A glutamine near the start of a helix lies at the heart of this site, with a short loop on one side and a largely helical surface on the other. It belongs to the target, a putative DNA binding domain of an excisionase family protein from Micrococcaceae. Every structure and binding outcome here is computed, and nothing has been measured.

Target sequence: MDGSKAIDPKEAETVDNYTKPQQRWQNEAMPRFLTLADVAEQLQINSPQAYALVRSGELKAIQVGGRGQWRIEEKMLEQYIEDRYAEASRMIQEAKSKTSQP

Starting binder, a helical miniprotein of 93 residues: NLLRKLLRKLLIKKTKEFMKNNPGFPEWLRKLFDEYFEEKENADEGEVKKVNKKYQKKFEDKDEDEMDRWMDKFDKNQDKKLDEFEKKLKKAQ

In silico complex, binder last:
Amino acid sequence: MDGSKAIDPKEAETVDNYTKPQQRWQNEAMPRFLTLADVAEQLQINSPQAYALVRSGELKAIQVGGRGQWRIEEKMLEQYIEDRYAEASRMIQEAKSKTSQP
Amino acid sequence: NLLRKLLRKLLIKKTKEFMKNNPGFPEWLRKLFDEYFEEKENADEGEVKKVNKKYQKKFEDKDEDEMDRWMDKFDKNQDKKLDEFEKKLKKAQ
Repeated sequence: MDGSKAIDPKEAETVDNYTKPQQRWQNEAMPRFLTLADVAEQLQINSPQAYALVRSGELKAIQVGGRGQWRIEEKMLEQYIEDRYAEASRMIQEAKSKTSQP
Repeated sequence: NLLRKLLRKLLIKKTKEFMKNNPGFPEWLRKLFDEYFEEKENADEGEVKKVNKKYQKKFEDKDEDEMDRWMDKFDKNQDKKLDEFEKKLKKAQ
């Protein structure tokens, strides 16, 4: 009936007892670069749209190799996303202000 | 959520502006983007990935190199405009 194998012994006691050492400095020492496909997944667009954003200069990227092998630094994508969310939030607040009535 | 939906609308708007402002943008590609954007805006949050995959395959069935060549031509034209501006600055000295 109960196929449990020592589920009760104290695994909960180690849940928050350690912190991963210096995971943050590892990320800073090695910048993470994303492909256009990775960017497309995070923005929930397809790769051709991600390409258009990069080529237009809307999303900052570097080109590796000779033919549109683009890499986007993860921090630049994070900043782009934050900027776009701020823009969207401002548009929502402006719309609320214009529709306010007594 | 609402902000994610608005983010997608902003990205669609920016892409449409890019297509409109760039002469020589292929008509077949514009039409394909228009179909993709319409279906994406009507999709529920959980279905957006399916729409992205569907149209990713449709774009791959077309000539992706044609899009790259068009984008490269646009890039070179911007570089030429920057070079001409720099020449004007030198003459003003």

That glutamine, target Q49, meets binder L11 and T15 from helix 1 and F33, Y36, F37 and K40 from helix 2. Binder helix 1 also runs along the target helix spanning Y80 to I92. Helix 3 meets the target's Q44 to N46 loop, and helix 4 reaches target Y51 and R55. Each variant is compared with the parent, the best design so far.

Problem: What is the expected affinity change for the L7F variant?

Solution: An increase is predicted. In binder helix 1, L7 rests against target R84 and Y85. Phenylalanine keeps both and also reaches target L43 and I81, so the larger ring probably fills a hydrophobic recess more completely. L7F is carried forward.

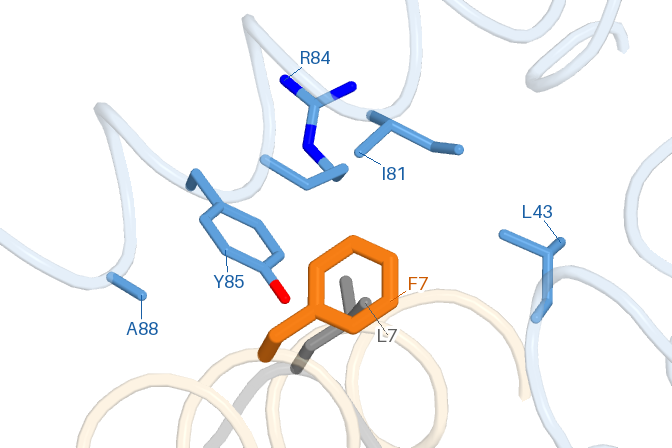
L7F, with the old side chain in gray, the new one in orange, and target L43, I81, R84, Y85 and A88 in blue. In every panel, a dashed line is a polar contact in that particular model; the text counts only contacts that most of the models share.

Problem: Predict the consequence of N52H for target engagement.

Solution: Probably much weaker engagement. N52, in binder helix 3, hydrogen-bonds to the backbone of target Q44 and lies against target I45. The variant cannot be placed reliably on the target, so its contacts are unknown. A histidine ring may be too bulky to replace the amide beside this loop. The parent stays.

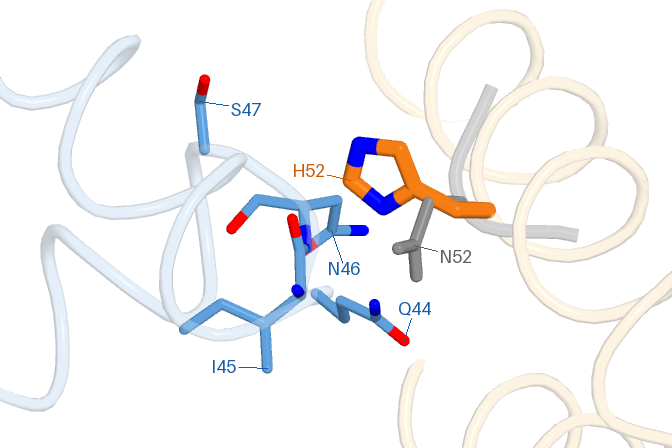
N52H, overlaid on the parent's pose beside target Q44, I45, N46 and S47.

Problem: Should L10V/Q56D be avoided?

Solution: No, it boosts predicted binding. In binder helix 1, V10 still touches target R84, E87 and A88 but gives up M91. In helix 3, D56 keeps the hydrogen bond to the backbone of target S47 and adds contact with target N46. Binder N52 now meets that same asparagine, and binder D68 meets target R67. A closer fit at the loop may explain the gain, but neither change is tested alone. Both enter the parent.

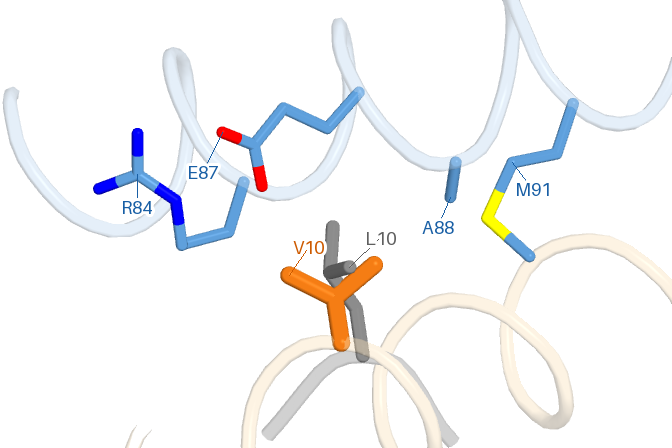
L10V beside target R84, E87, A88 and M91.

Problem: Weaker or stronger: the binder with F7V/K14Q?

Solution: Much weaker, by prediction. In binder helix 1, V7 no longer reaches target L43 or I81. Binder Q14 gains hydrogen bonds to target E58 and Y80 and removes a positive charge near target R84, but forfeits the salt bridge to target E87. Binder V10 and L11 also lose packing. Helix 1 seems less well seated, though the blame cannot be divided between the changes. Neither is kept.

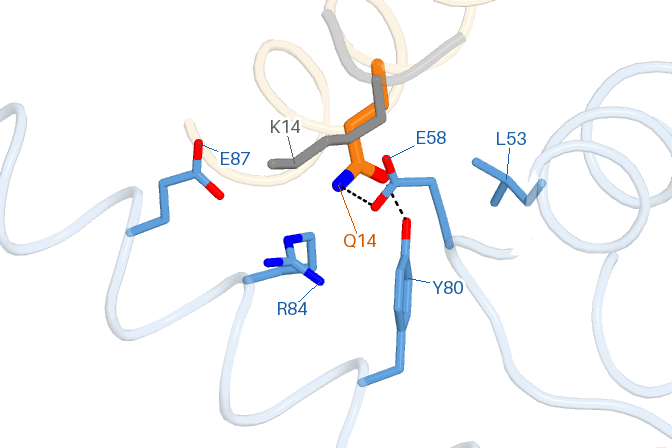
K14Q among target L53, E58, Y80, R84 and E87.

Problem: What is the expected affinity change for the F7D variant?

Solution: A large predicted decrease. The parent's F7 nestles among target L43, I81, R84 and Y85, whereas the variant yields no trustworthy complex. Burying a short, charged side chain in this mostly nonpolar recess is probably costly, even with an arginine nearby. The parent keeps F7.

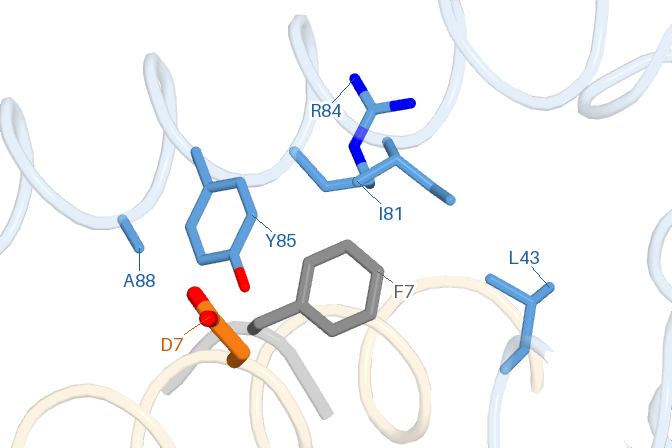
F7D facing target L43, I81, R84, Y85 and A88.

Problem: Predict the consequence of M71Y for target engagement.

Solution: Probably stronger engagement. Like methionine, tyrosine at this site in binder helix 4 lies against target Y51 and R55, although a backbone hydrogen bond to R55 disappears. Elsewhere, binder F74 gains contact with target S56, binder K40 moves its hydrogen bond from target Q49 to the Q44 backbone, and binder T15 and D68 lose some packing. A ring may suit the flat tyrosine and arginine surfaces, but the wider rearrangement could also contribute. M71Y is carried forward.

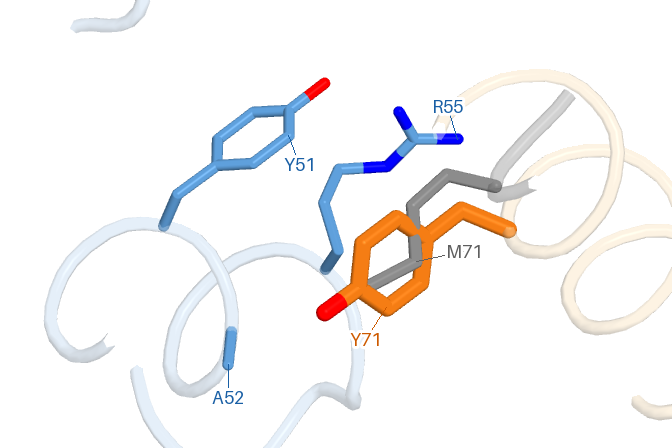
M71Y beside target Y51, A52 and R55.

Problem: Should L3M be avoided?

Solution: Not necessarily; it is predicted to be about neutral. Near the start of binder helix 1, either side chain covers target Y85, A88, S89 and I92. Their similar size and hydrophobicity probably let them do the same job. The parent retains L3.

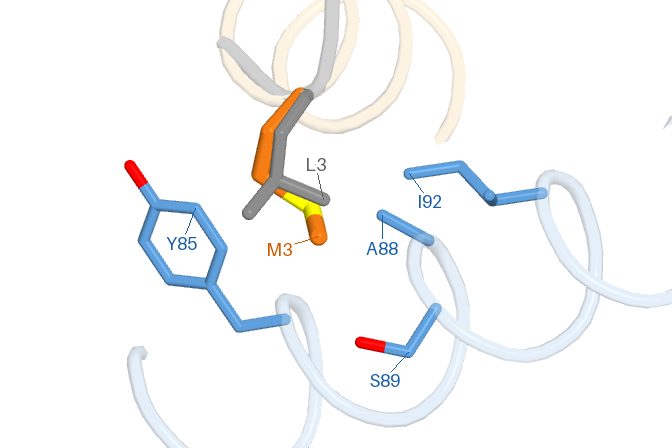
L3M against target Y85, A88, S89 and I92.

Problem: Weaker or stronger: the binder with T15I?

Solution: Far weaker, as modelled. T15, in binder helix 1, hydrogen-bonds to target Q49, and the variant finds no dependable binding position. Isoleucine is branched like threonine but is larger and lacks the hydroxyl, so it may crowd the glutamine while depriving it of a partner. The change is dropped.

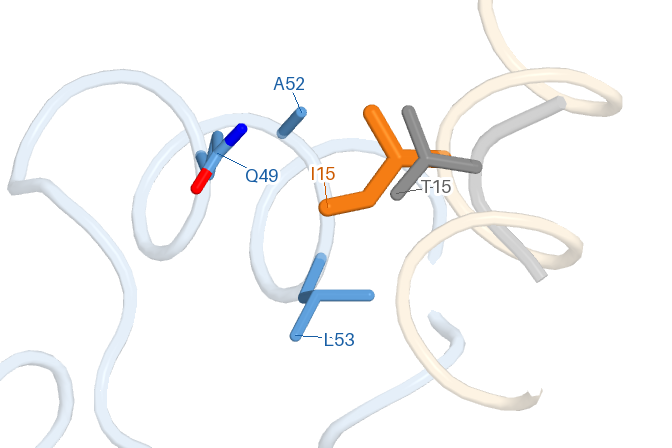
T15I near target Q49, A52 and L53.

Problem: What is the expected affinity change for the L6I variant?

Solution: None to speak of is predicted. From binder helix 1, both isomers touch target A88, M91 and I92, suggesting that this patch accepts either branching pattern. A salt bridge appears between binder K49 and target E41 without evident benefit. The parent keeps L6.

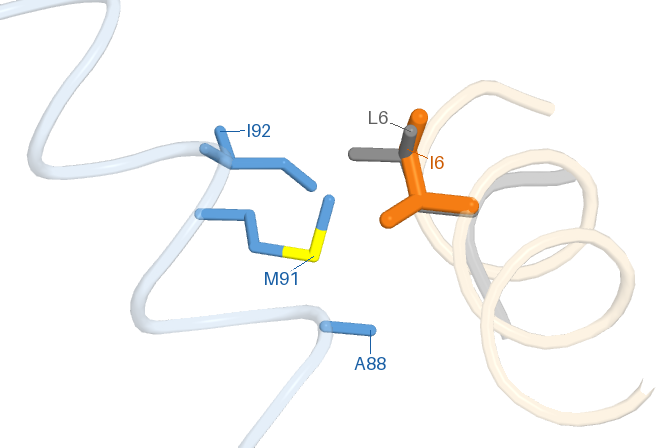
L6I beside target A88, M91 and I92.

Problem: Predict the consequence of F37R for target engagement.

Solution: Probably far weaker engagement. F37, in binder helix 2, leans on target Q49. With arginine, the modelled complex is too uncertain to interpret. A flexible, charged chain may be a poor substitute for the flat surface beside the glutamine. The parent is unchanged.

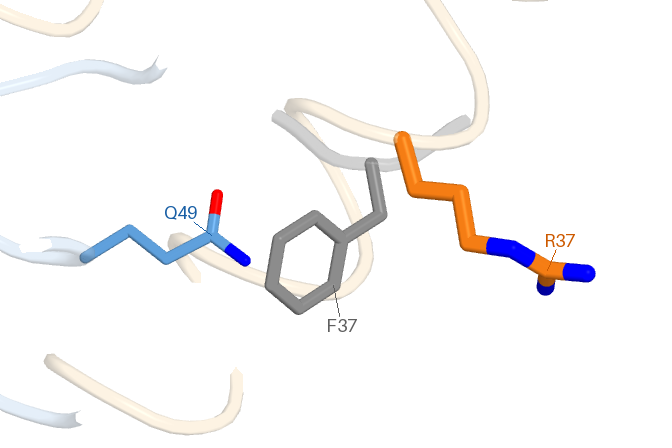
F37R, overlaid on the parent's pose beside target Q49.

Problem: Should F74Q be avoided?

Solution: Yes, predicted binding drops sharply. F74, in binder helix 4, touches target S56, while glutamine makes no lasting contact with the target. That loss alone hardly explains so large an effect; the ring may also support the binder's own helices. F74 stays.

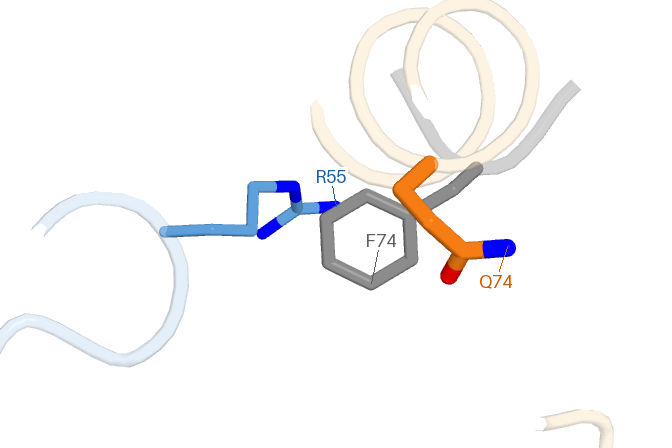
F74Q near target R55, with the parent overlaid on the variant's pose.

Problem: Weaker or stronger: the binder with F7T?

Solution: Weaker, by prediction. Threonine keeps target R84 and Y85 but falls short of L43 and I81, as leucine and valine do at this binder position. New contacts elsewhere, including a salt bridge from binder E64 to target R67, do not compensate. Filling the recess again seems to matter, and the parent keeps F7.

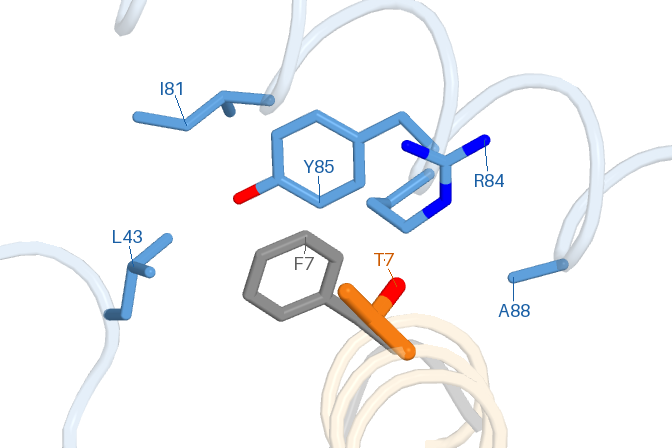
F7T facing target L43, I81, R84, Y85 and A88.

Problem: What is the expected affinity change for the N52Y variant?

Solution: A steep decrease is predicted. The parent's N52 bonds to the backbone of target Q44 and fits against I45 and N46 in the same loop. Tyrosine, like histidine, leaves the binder without a reliable placement, which suggests that the loop needs a compact polar partner. N52 is retained.

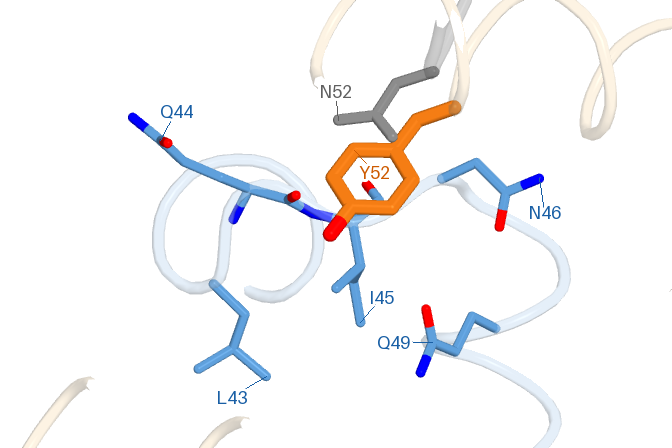
N52Y, overlaid on the parent's pose among target L43, Q44, I45, N46 and Q49.

Problem: Predict the consequence of Y71H/D75N for target engagement.

Solution: Probably much weaker engagement. In binder helix 4, H71 keeps target Y51 but loses R55, and neutral N75 only grazes that arginine where aspartate forms a salt bridge. Binder M67 and D68 also lose their contacts with target Y51. Both changes loosen the hold on target R55, a plausible cause, but their separate effects are unknown. Neither is kept.

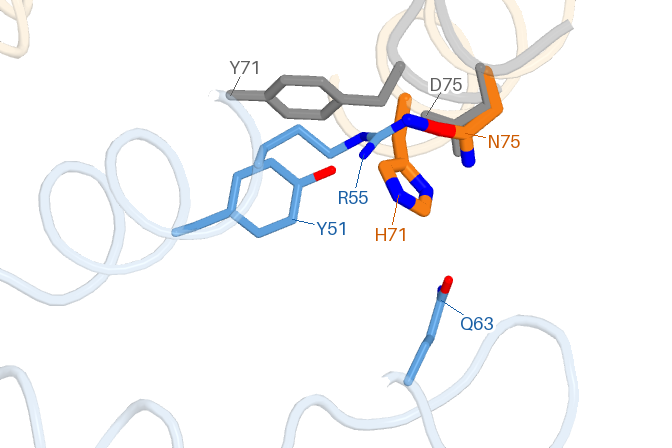
Y71H/D75N near target Y51, R55 and Q63, with the parent overlaid on the variant's pose.

Problem: Should F33H be avoided?

Solution: Not necessarily; computed binding is about the same. F33, in binder helix 2, touches target P48, Q49 and A52, while histidine keeps only P48. Binder D56 gains a hydrogen bond to target S47. Either that offsets the lost packing, or the packing contributes little. The parent retains F33.

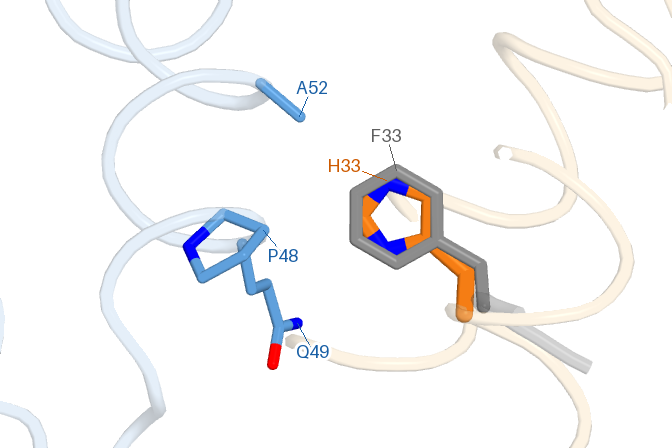
F33H beside target P48, Q49 and A52.

Problem: Weaker or stronger: the binder with Y36L/F37T?

Solution: Much weaker, as modelled. In binder helix 2, Y36 hydrogen-bonds to the backbone of target N46 and lies against target N46 and Q49, while binder F37 also flanks that glutamine. The variant gives no credible arrangement on the target. Losing both rings and the tyrosine's hydrogen bond probably undermines this patch, though neither change is isolated. The parent stands.

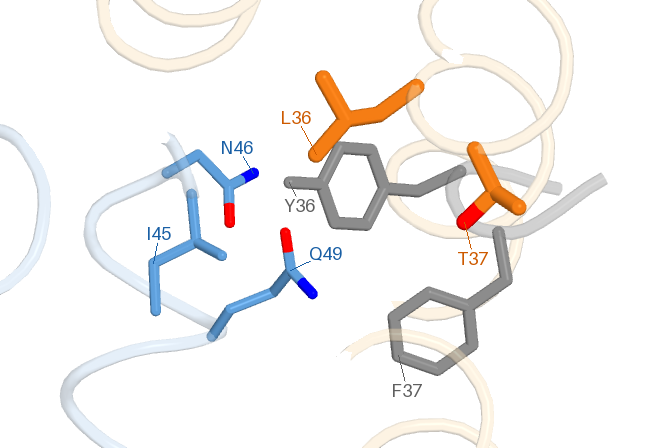
Y36L/F37T near target I45, N46 and Q49.

The best design carries L7F/L10V/Q56D/M71Y. It is predicted to bind far better than the starting binder, and its interface is modelled with confidence.

Final sequence: NLLRKLFRKVLIKKTKEFMKNNPGFPEWLRKLFDEYFEEKENADEGEVKKVNKKYDKKFEDKDEDEMDRWYDKFDKNQDKKLDEFEKKLKKAQ

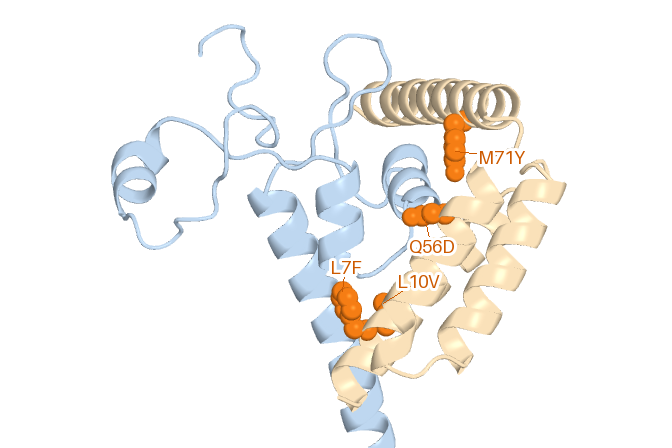
The final complex, with the target in pale blue, the binder in pale orange, and side chains that differ from the start as orange spheres.

Along binder helix 1, the predictions favor a hydrophobic face with phenylalanine at position 7, large enough to reach target L43 and I81. Binder positions 3 and 6 tolerate the similar nonpolar residues tried. Around target Q49, they favor a small hydrogen-bonding residue at binder position 15 and aromatic rings at 36 and 37, while position 33 also accepts histidine.

At the target loop, the favored partner is the binder's compact N52, with D56 supported only in combination with V10. On binder helix 4, the predictions favor aromatic Y71 and F74 against target Y51, R55 and S56, in a design where binder D68, D72 and D75 pair with the arginine's charge.

They argue against small or charged side chains at binder position 7, rings at 52, isoleucine at 15, arginine at 37 and glutamine at 74. They also disfavor removing the rings at 36 and 37 together, or giving up the tyrosine and aspartate at 71 and 75 together.